# Fitting a helical minibinder to an archaeal adenosylmethionine decarboxylase

Target, an archaeal adenosylmethionine decarboxylase: MNIKYLYAKLNGCRPDKLADEKVLVRLLDDISSEINVHVVKRMSHYYGPGVSVVFLLAESHISVHTWPELGFADFEIVSCTGNSDVNKGLEMAAKALGATKVDKQISEYKQNVPVINIRKRRESKI

Starting minibinder, 65 residues: SEEEEEIEYIERLINFSLSLIRRRIEDIIARGNLSEDEKKRLRQFLSALEKEAMRFLIRLRRRAQ

Folding the sequences together gives this model.
Amino acid sequence: MNIKYLYAKLNGCRPDKLADEKVLVRLLDDISSEINVHVVKRMSHYYGPGVSVVFLLAESHISVHTWPELGFADFEIVSCTGNSDVNKGLEMAAKALGATKVDKQISEYKQNVPVINIRKRRESKI
Amino acid sequence: SEEEEEIEYIERLINFSLSLIRRRIEDIIARGNLSEDEKKRLRQFLSALEKEAMRFLIRLRRRAQ
Repeated sequence: MNIKYLYAKLNGCRPDKLADEKVLVRLLDDISSEINVHVVKRMSHYYGPGVSVVFLLAESHISVHTWPELGFADFEIVSCTGNSDVNKGLEMAAKALGATKVDKQISEYKQNVPVINIRKRRESKI
Repeated sequence: SEEEEEIEYIERLINFSLSLIRRRIEDIIARGNLSEDEKKRLRQFLSALEKEAMRFLIRLRRRAQ
């Protein structure tokens, strides 16, 4: 089983989109449908003016956390399905939020789950 | 057994996702100019997320017994 992990920092985003909880939930719904992942639970929290949205995918997740005052969001996908196009998910997020700069890290793990200390990984070869 | 190994692997996947979710929310708390009340609500949100993610693992272990 291959695990795909994408983490991205989105800069230059539109503050009105970043502050809108309904827009962000719809975005993650659209991404989940596009990349063929099954959402088990949708949870979100407005912490003013930013929003946290987390979709649980049984054993993995998709998330976005926003700072409208900075035009910044982080975006994260962990997918355990080998067919998931995590780059397409990021492309959709960047477009919907109007990001002008995207810094991404992508990792793939074969049959091993990384330990808690992988938070700074860069894109790696499969 | 092979089934027990698969369940242990799924548990590691769930814990990996939870560790990332926790890190992102703790980064919000550490980097934001948030009141103590909003920090408390974010920690409660994190706790709710952790409970929901663990419900799947609990059901999986019960089915394996």

The site lies mostly on the target's β-strands, where hydrophobic Met43, Val54 and Val78 mingle with polar His61, His65 and Glu76. The binder covers it with two helices joined by a loop.

All structures and binding changes here are computed, and none has been measured in the lab. Each trial makes substitutions in the binder and is compared with the parent, the best design so far.

## 1. L34R

Q: What does L34R, in the binder's loop, do?

A: It is predicted to impair binding severely. Leu34 grazes the target's Tyr47, while Arg34 meets its Trp67 in a shifted pose. Binder residues Arg12, Phe16 and Ser17 each lose a contact, so the cost may lie in that wider movement.

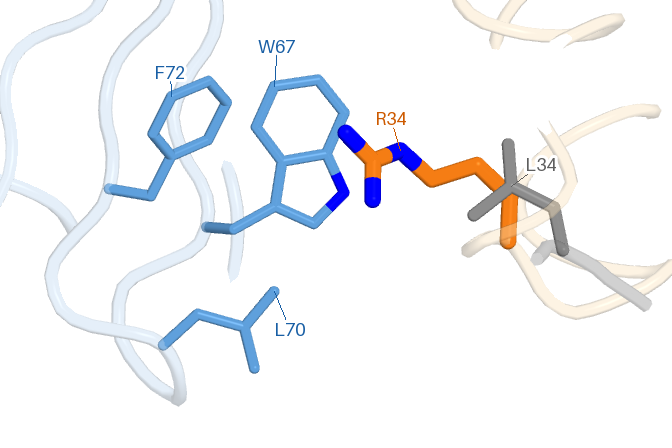
L34R near target Trp67, Leu70 and Phe72, with the old binder overlaid on the new pose, the old side chain gray, the new one orange and target residues blue. The close-ups each come from a single predicted structure, whose polar contacts are dashed; the text counts only contacts that most of the models share.

## 2. L20G

Q: How does L20G, in helix 1, fare?

A: The result is a large predicted loss. Leu20 rests against the target's Tyr5, His61 and Glu76, and the variant cannot be placed reliably. Glycine probably both empties that space and loosens the helix.

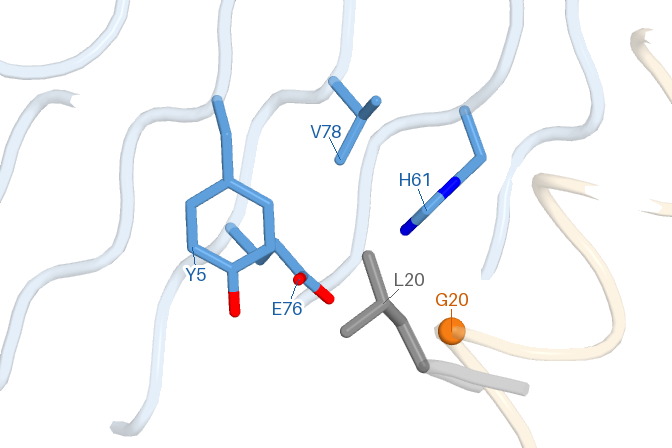
L20G with target Tyr5, His61, Glu76 and Val78.

## 3. E52D

Q: What follows from E52D, in helix 2?

A: Affinity is expected to fall sharply. Glu52 lies along the target's Lys41 and Met43, and with aspartate the binder's position becomes uncertain. The charge is unchanged, which suggests that side-chain length or glutamate's greater helix preference matters.

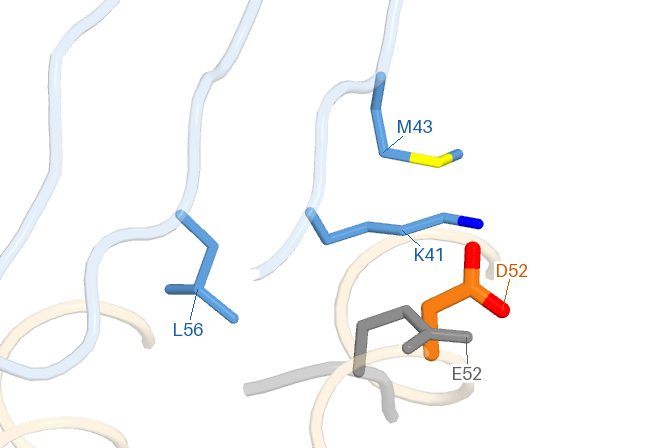
E52D with target Lys41, Met43 and Leu56.

## 4. L13F/R24I

Q: What does L13F/R24I do in helix 1?

A: The pair is predicted to weaken binding greatly. Leu13 nestles among the target's Ile3, Glu59 and Cys80, while Arg24 hydrogen-bonds to its Tyr5 and forms a salt bridge with its Glu76. No dependable complex emerges. Isoleucine cannot make those polar bonds and phenylalanine may crowd its site, but their effects cannot be separated.

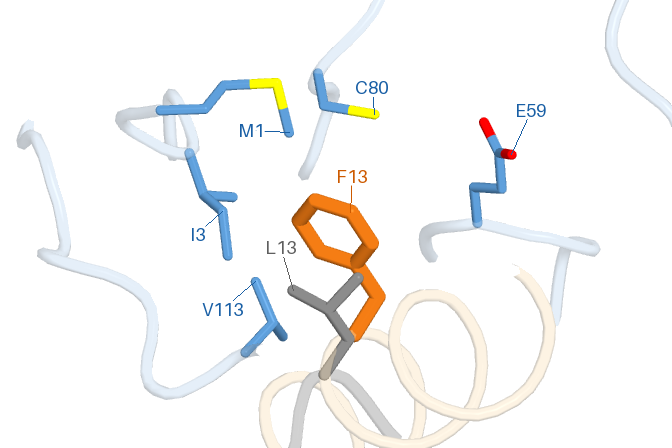
L13F with target Met1, Ile3, Glu59, Cys80 and Val113.

## 5. L49V/F56Y

Q: How does L49V/F56Y, in helix 2, fare?

A: It is predicted to improve binding. The smaller Val49 keeps leucine's contacts with the target's Met43 and Val54. Tyr56 still touches target Ala58, reaches Val40 too, and adds a hydrogen bond to the Ala58 backbone. That bond is a plausible contributor, though neither substitution is tested alone. Both enter the new parent.

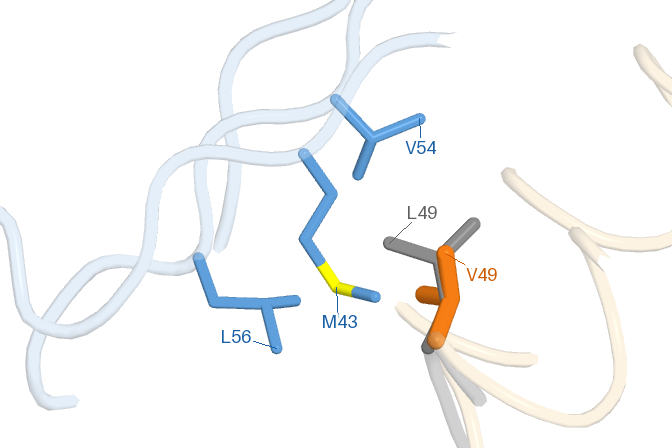
L49V with target Met43, Val54 and Leu56.

## 6. S47A

Q: What does S47A, in helix 2, change?

A: Predicted binding stays about the same. Neither serine nor alanine has a lasting contact with the target here, and the parent keeps Ser47.

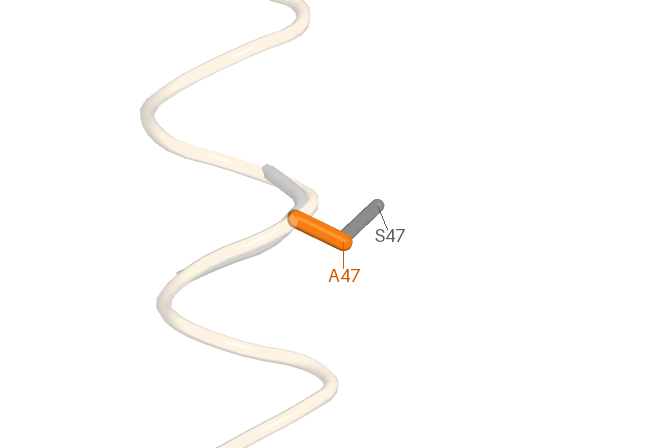
S47A, with no target residue close enough to draw.

## 7. S17F/E38P

Q: What comes of S17F/E38P, one substitution in each helix?

A: A steep loss is predicted. Ser17 hydrogen-bonds to both the side chain and backbone of the target's His61. Phe17 cannot, and leans toward target Val78 and Cys80 as the pose moves and the binder's Ile10, Leu13 and Ile14 leave target Glu59. Pro38 sits closer against target Tyr47 than glutamate does, but may disturb its helix, so either change could be responsible.

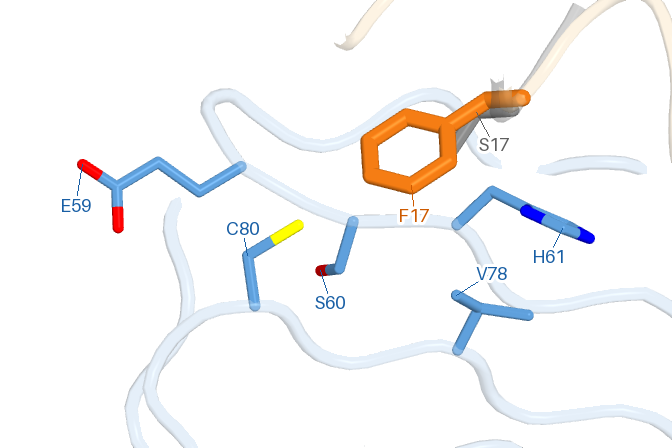
S17F with target Glu59, Ser60, His61, Val78 and Cys80.

## 8. R41F/E52I

Q: What is the effect of R41F/E52I, in helix 2?

A: It is expected to reduce affinity substantially. Phe41, like arginine, only brushes the target's His45, and Ile52 retains glutamate's contacts with target Lys41 and Met43. The contacts do not explain the drop, though removing a negative charge beside that lysine may contribute.

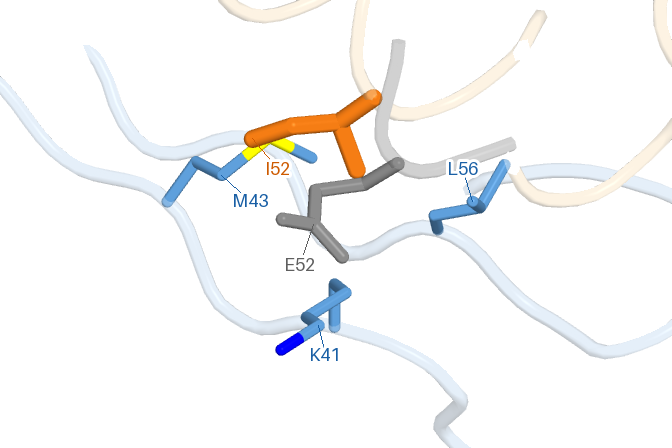
E52I with target Lys41, Met43 and Leu56.

## 9. S19I/E52L

Q: And S19I/E52L, which spans both helices?

A: This is another large predicted loss. Ile19 gives up serine's faint contact with target Ile116, while Leu52 stays against target Lys41 and Met43. The pose shifts, parting binder Leu34 from target Tyr47. A hydrocarbon may be a poor stand-in for Glu52, although both such variants carry a second change.

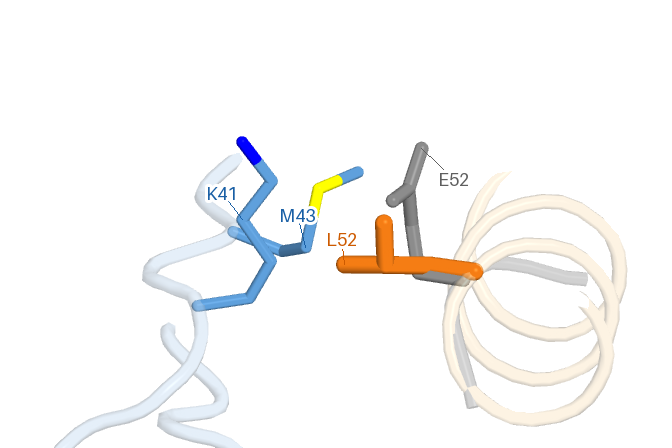
E52L with target Lys41 and Met43, the old binder overlaid on the new pose.

## 10. V49S/R59Q

Q: How does helix 2 respond to V49S/R59Q?

A: Binding is predicted to weaken markedly. Ser49 keeps the target's Met43 but loses its Val54, and the binder moves. Position 59 has no stable target contact either way, so the likelier cause is a small polar group on a hydrophobic patch.

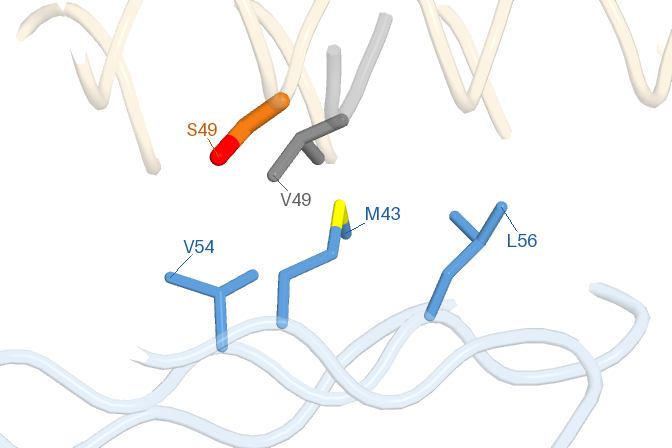
V49S with target Met43, Val54 and Leu56.

## 11. I21W

Q: What does I21W, in helix 1, do?

A: It is predicted to impair binding badly. Trp21 keeps isoleucine's contacts with the target's Val54 and His61 and adds a hydrogen bond to its His65. However, the pose changes, and binder Ser17 and Leu20 lose packing against His61. The large ring seems to fit only at its neighbors' expense.

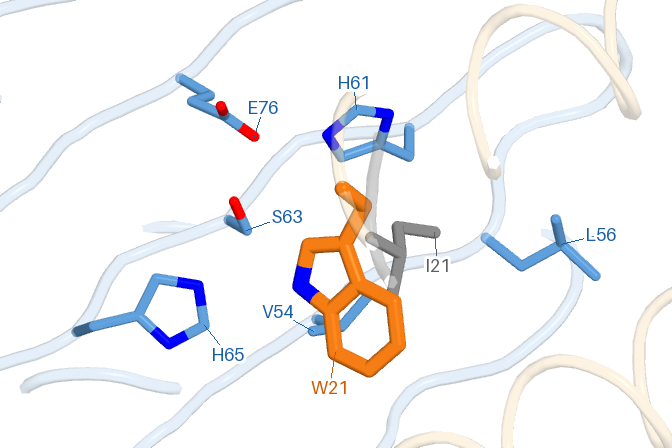
I21W with target Val54, Leu56, His61, Ser63, His65 and Glu76.

## 12. N15R

Q: What happens with N15R, in helix 1?

A: Expected affinity is essentially unchanged. Neither side chain engages the target consistently, so the added charge has no evident partner. Asn15 stays.

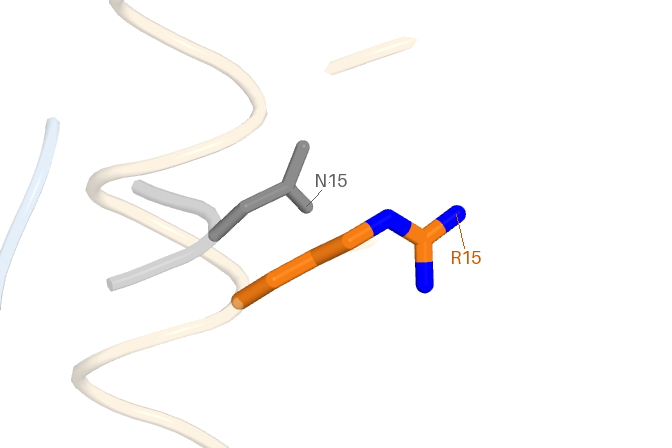
N15R, with no target residue within drawing range.

## 13. E52D/Y56F

Q: How does E52D/Y56F, in helix 2, compare?

A: It gives a predicted loss. Asp52 still meets the target's Lys41 and Met43, but Phe56 loses the Val40 contact and the hydrogen bond to the Ala58 backbone. Binder Ser17 also loses its bond to the backbone of target His61. This fits a useful role for the tyrosine hydroxyl, but aspartate, costly in trial 3, may account for the drop.

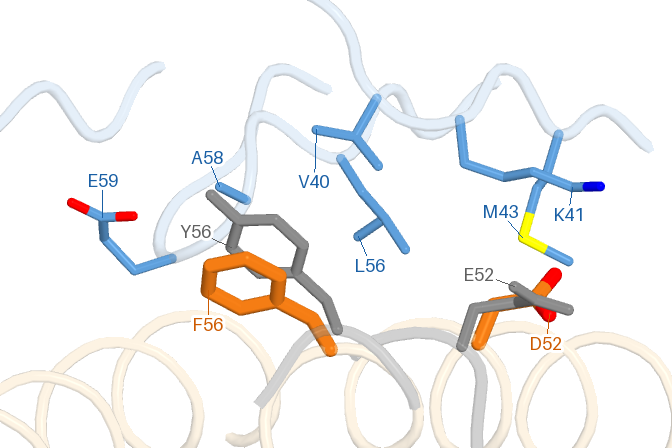
E52D/Y56F with target Val40, Lys41, Met43, Leu56, Ala58 and Glu59.

## 14. L13M

Q: What does L13M, in helix 1, bring?

A: It is expected to enhance affinity. Met13 keeps leucine's contacts with the target's Ile3, Cys80 and Val113 and drops the one with Glu59, while binder Ala53 now reaches target Leu56. A flexible, unbranched chain may settle more easily into this largely hydrophobic spot. Met13 is carried into the new parent.

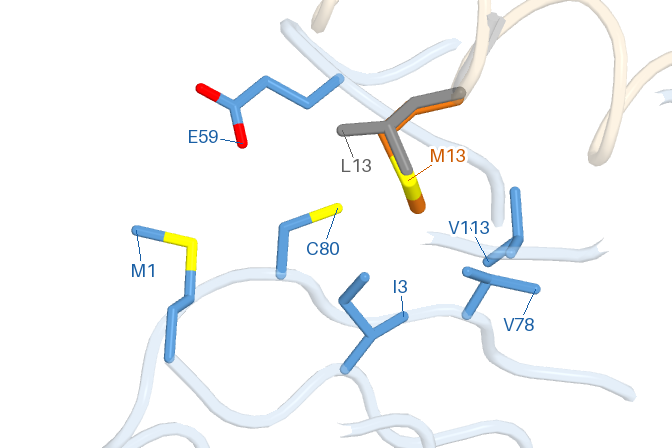
L13M with target Met1, Ile3, Glu59, Val78, Cys80 and Val113.

## 15. L34R

Q: How does L34R fare in the current parent?

A: This time, little change in binding is predicted. Arg34 keeps leucine's contact with the target's Tyr47 and adds a salt bridge to its Glu69, perhaps too exposed to be worth much. The contrast with trial 1 shows how a substitution can depend on the rest of the design. Leu34 remains.

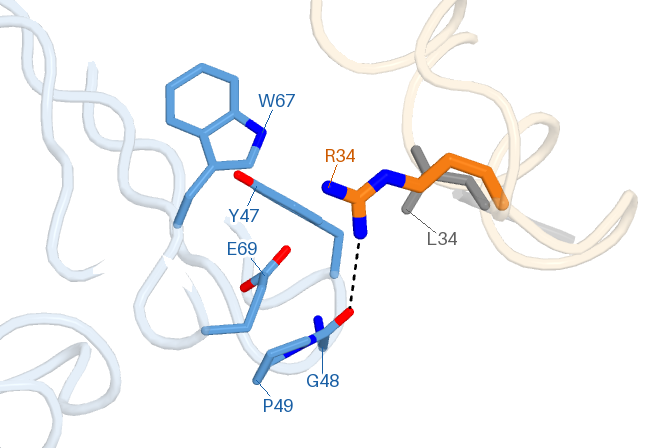
L34R with target Tyr47, Gly48, Pro49, Trp67 and Glu69.

## 16. L34R/R41Q

Q: What about L34R/R41Q, which also alters helix 2?

A: Predicted binding is again level with the parent. Arg34 pairs with the target's Glu69, and Gln41 hydrogen-bonds to its His45, which Arg41 only skims. These bonds may simply replace bonds to water, and neither substitution is kept.

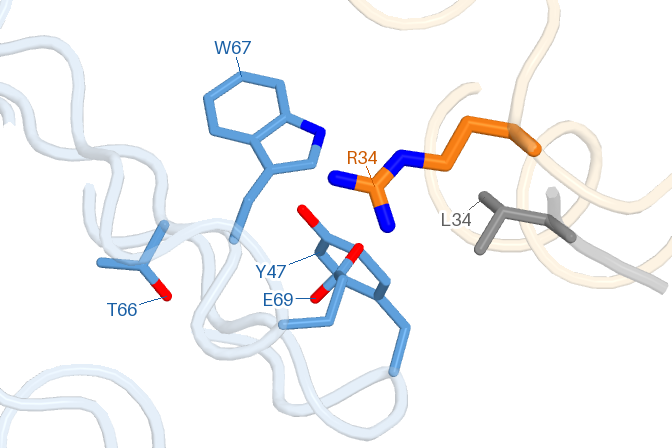
L34R with target Tyr47, Thr66, Trp67 and Glu69.

## 17. I21N/F45E

Q: What results from I21N/F45E, one change in each helix?

A: Affinity is expected to drop heavily. Ile21 sits against the target's Val54 and His61, and Phe45 spreads across its Met43, Ser44, His45, Ser52 and Val54. The variant has no trustworthy placement, probably because polar groups replace central hydrophobic packing, though each one's share is unknown.

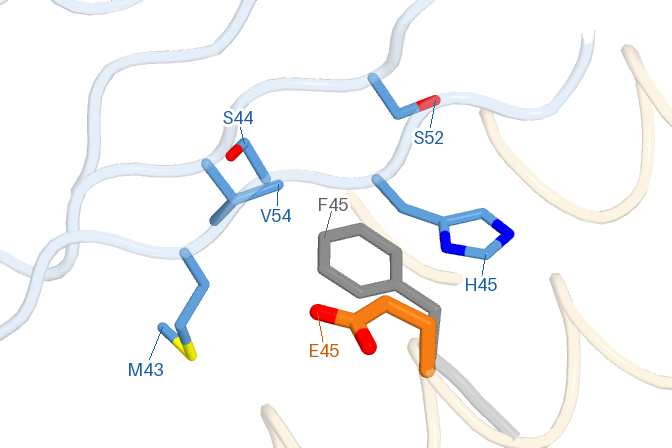
F45E with target Met43, Ser44, His45, Ser52 and Val54, the variant overlaid on the parent's pose.

## 18. R12A/R41L

Q: What does R12A/R41L do across the two helices?

A: No appreciable change in binding is predicted. Ala12 gives up arginine's hydrogen bond to the target's Asn112, and Leu41 remains at the fringe of target His45. Both positions appear peripheral, and the parent stands.

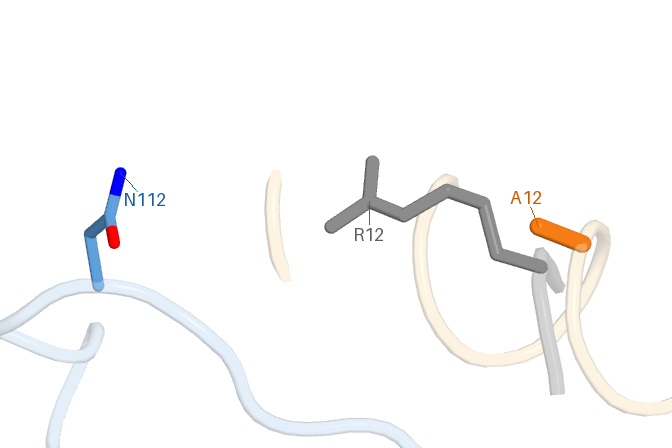
R12A with target Asn112.

## What the target wants

The best design carries L13M/L49V/F56Y. Its interface is modelled with confidence, and it is predicted to bind better than the start.

Final sequence: SEEEEEIEYIERMINFSLSLIRRRIEDIIARGNLSEDEKKRLRQFLSAVEKEAMRYLIRLRRRAQ

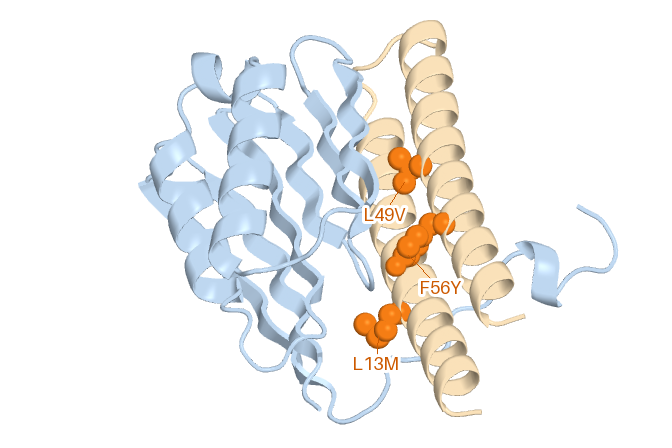
The final complex, with the target pale blue, the binder pale orange and the side chains changed from the start as orange spheres.

The predictions favor a closely fitted hydrophobic core. On binder helix 1, that means flexible Met13 by the target's Ile3 and Cys80, and medium-sized Leu20 and Ile21 around its His61. On helix 2, Phe45 and Val49 cover the target's Met43 and Val54.

The favored design also pairs binder Ser17 with target His61, Arg24 with target Tyr5 and Glu76, Glu52 with target Lys41, and Tyr56 with the backbone of target Ala58. The evidence for Ser17, Arg24, Phe45, Val49 and Tyr56 comes only from paired substitutions.

The predictions argue against glycine at binder position 20, tryptophan at 21 and aspartate at 52, and less directly against hydrocarbons at 52 or polar groups in the core. Positions 12, 15, 41 and 47 look more tolerant, and extra polar bonds at the rim bring no predicted gain.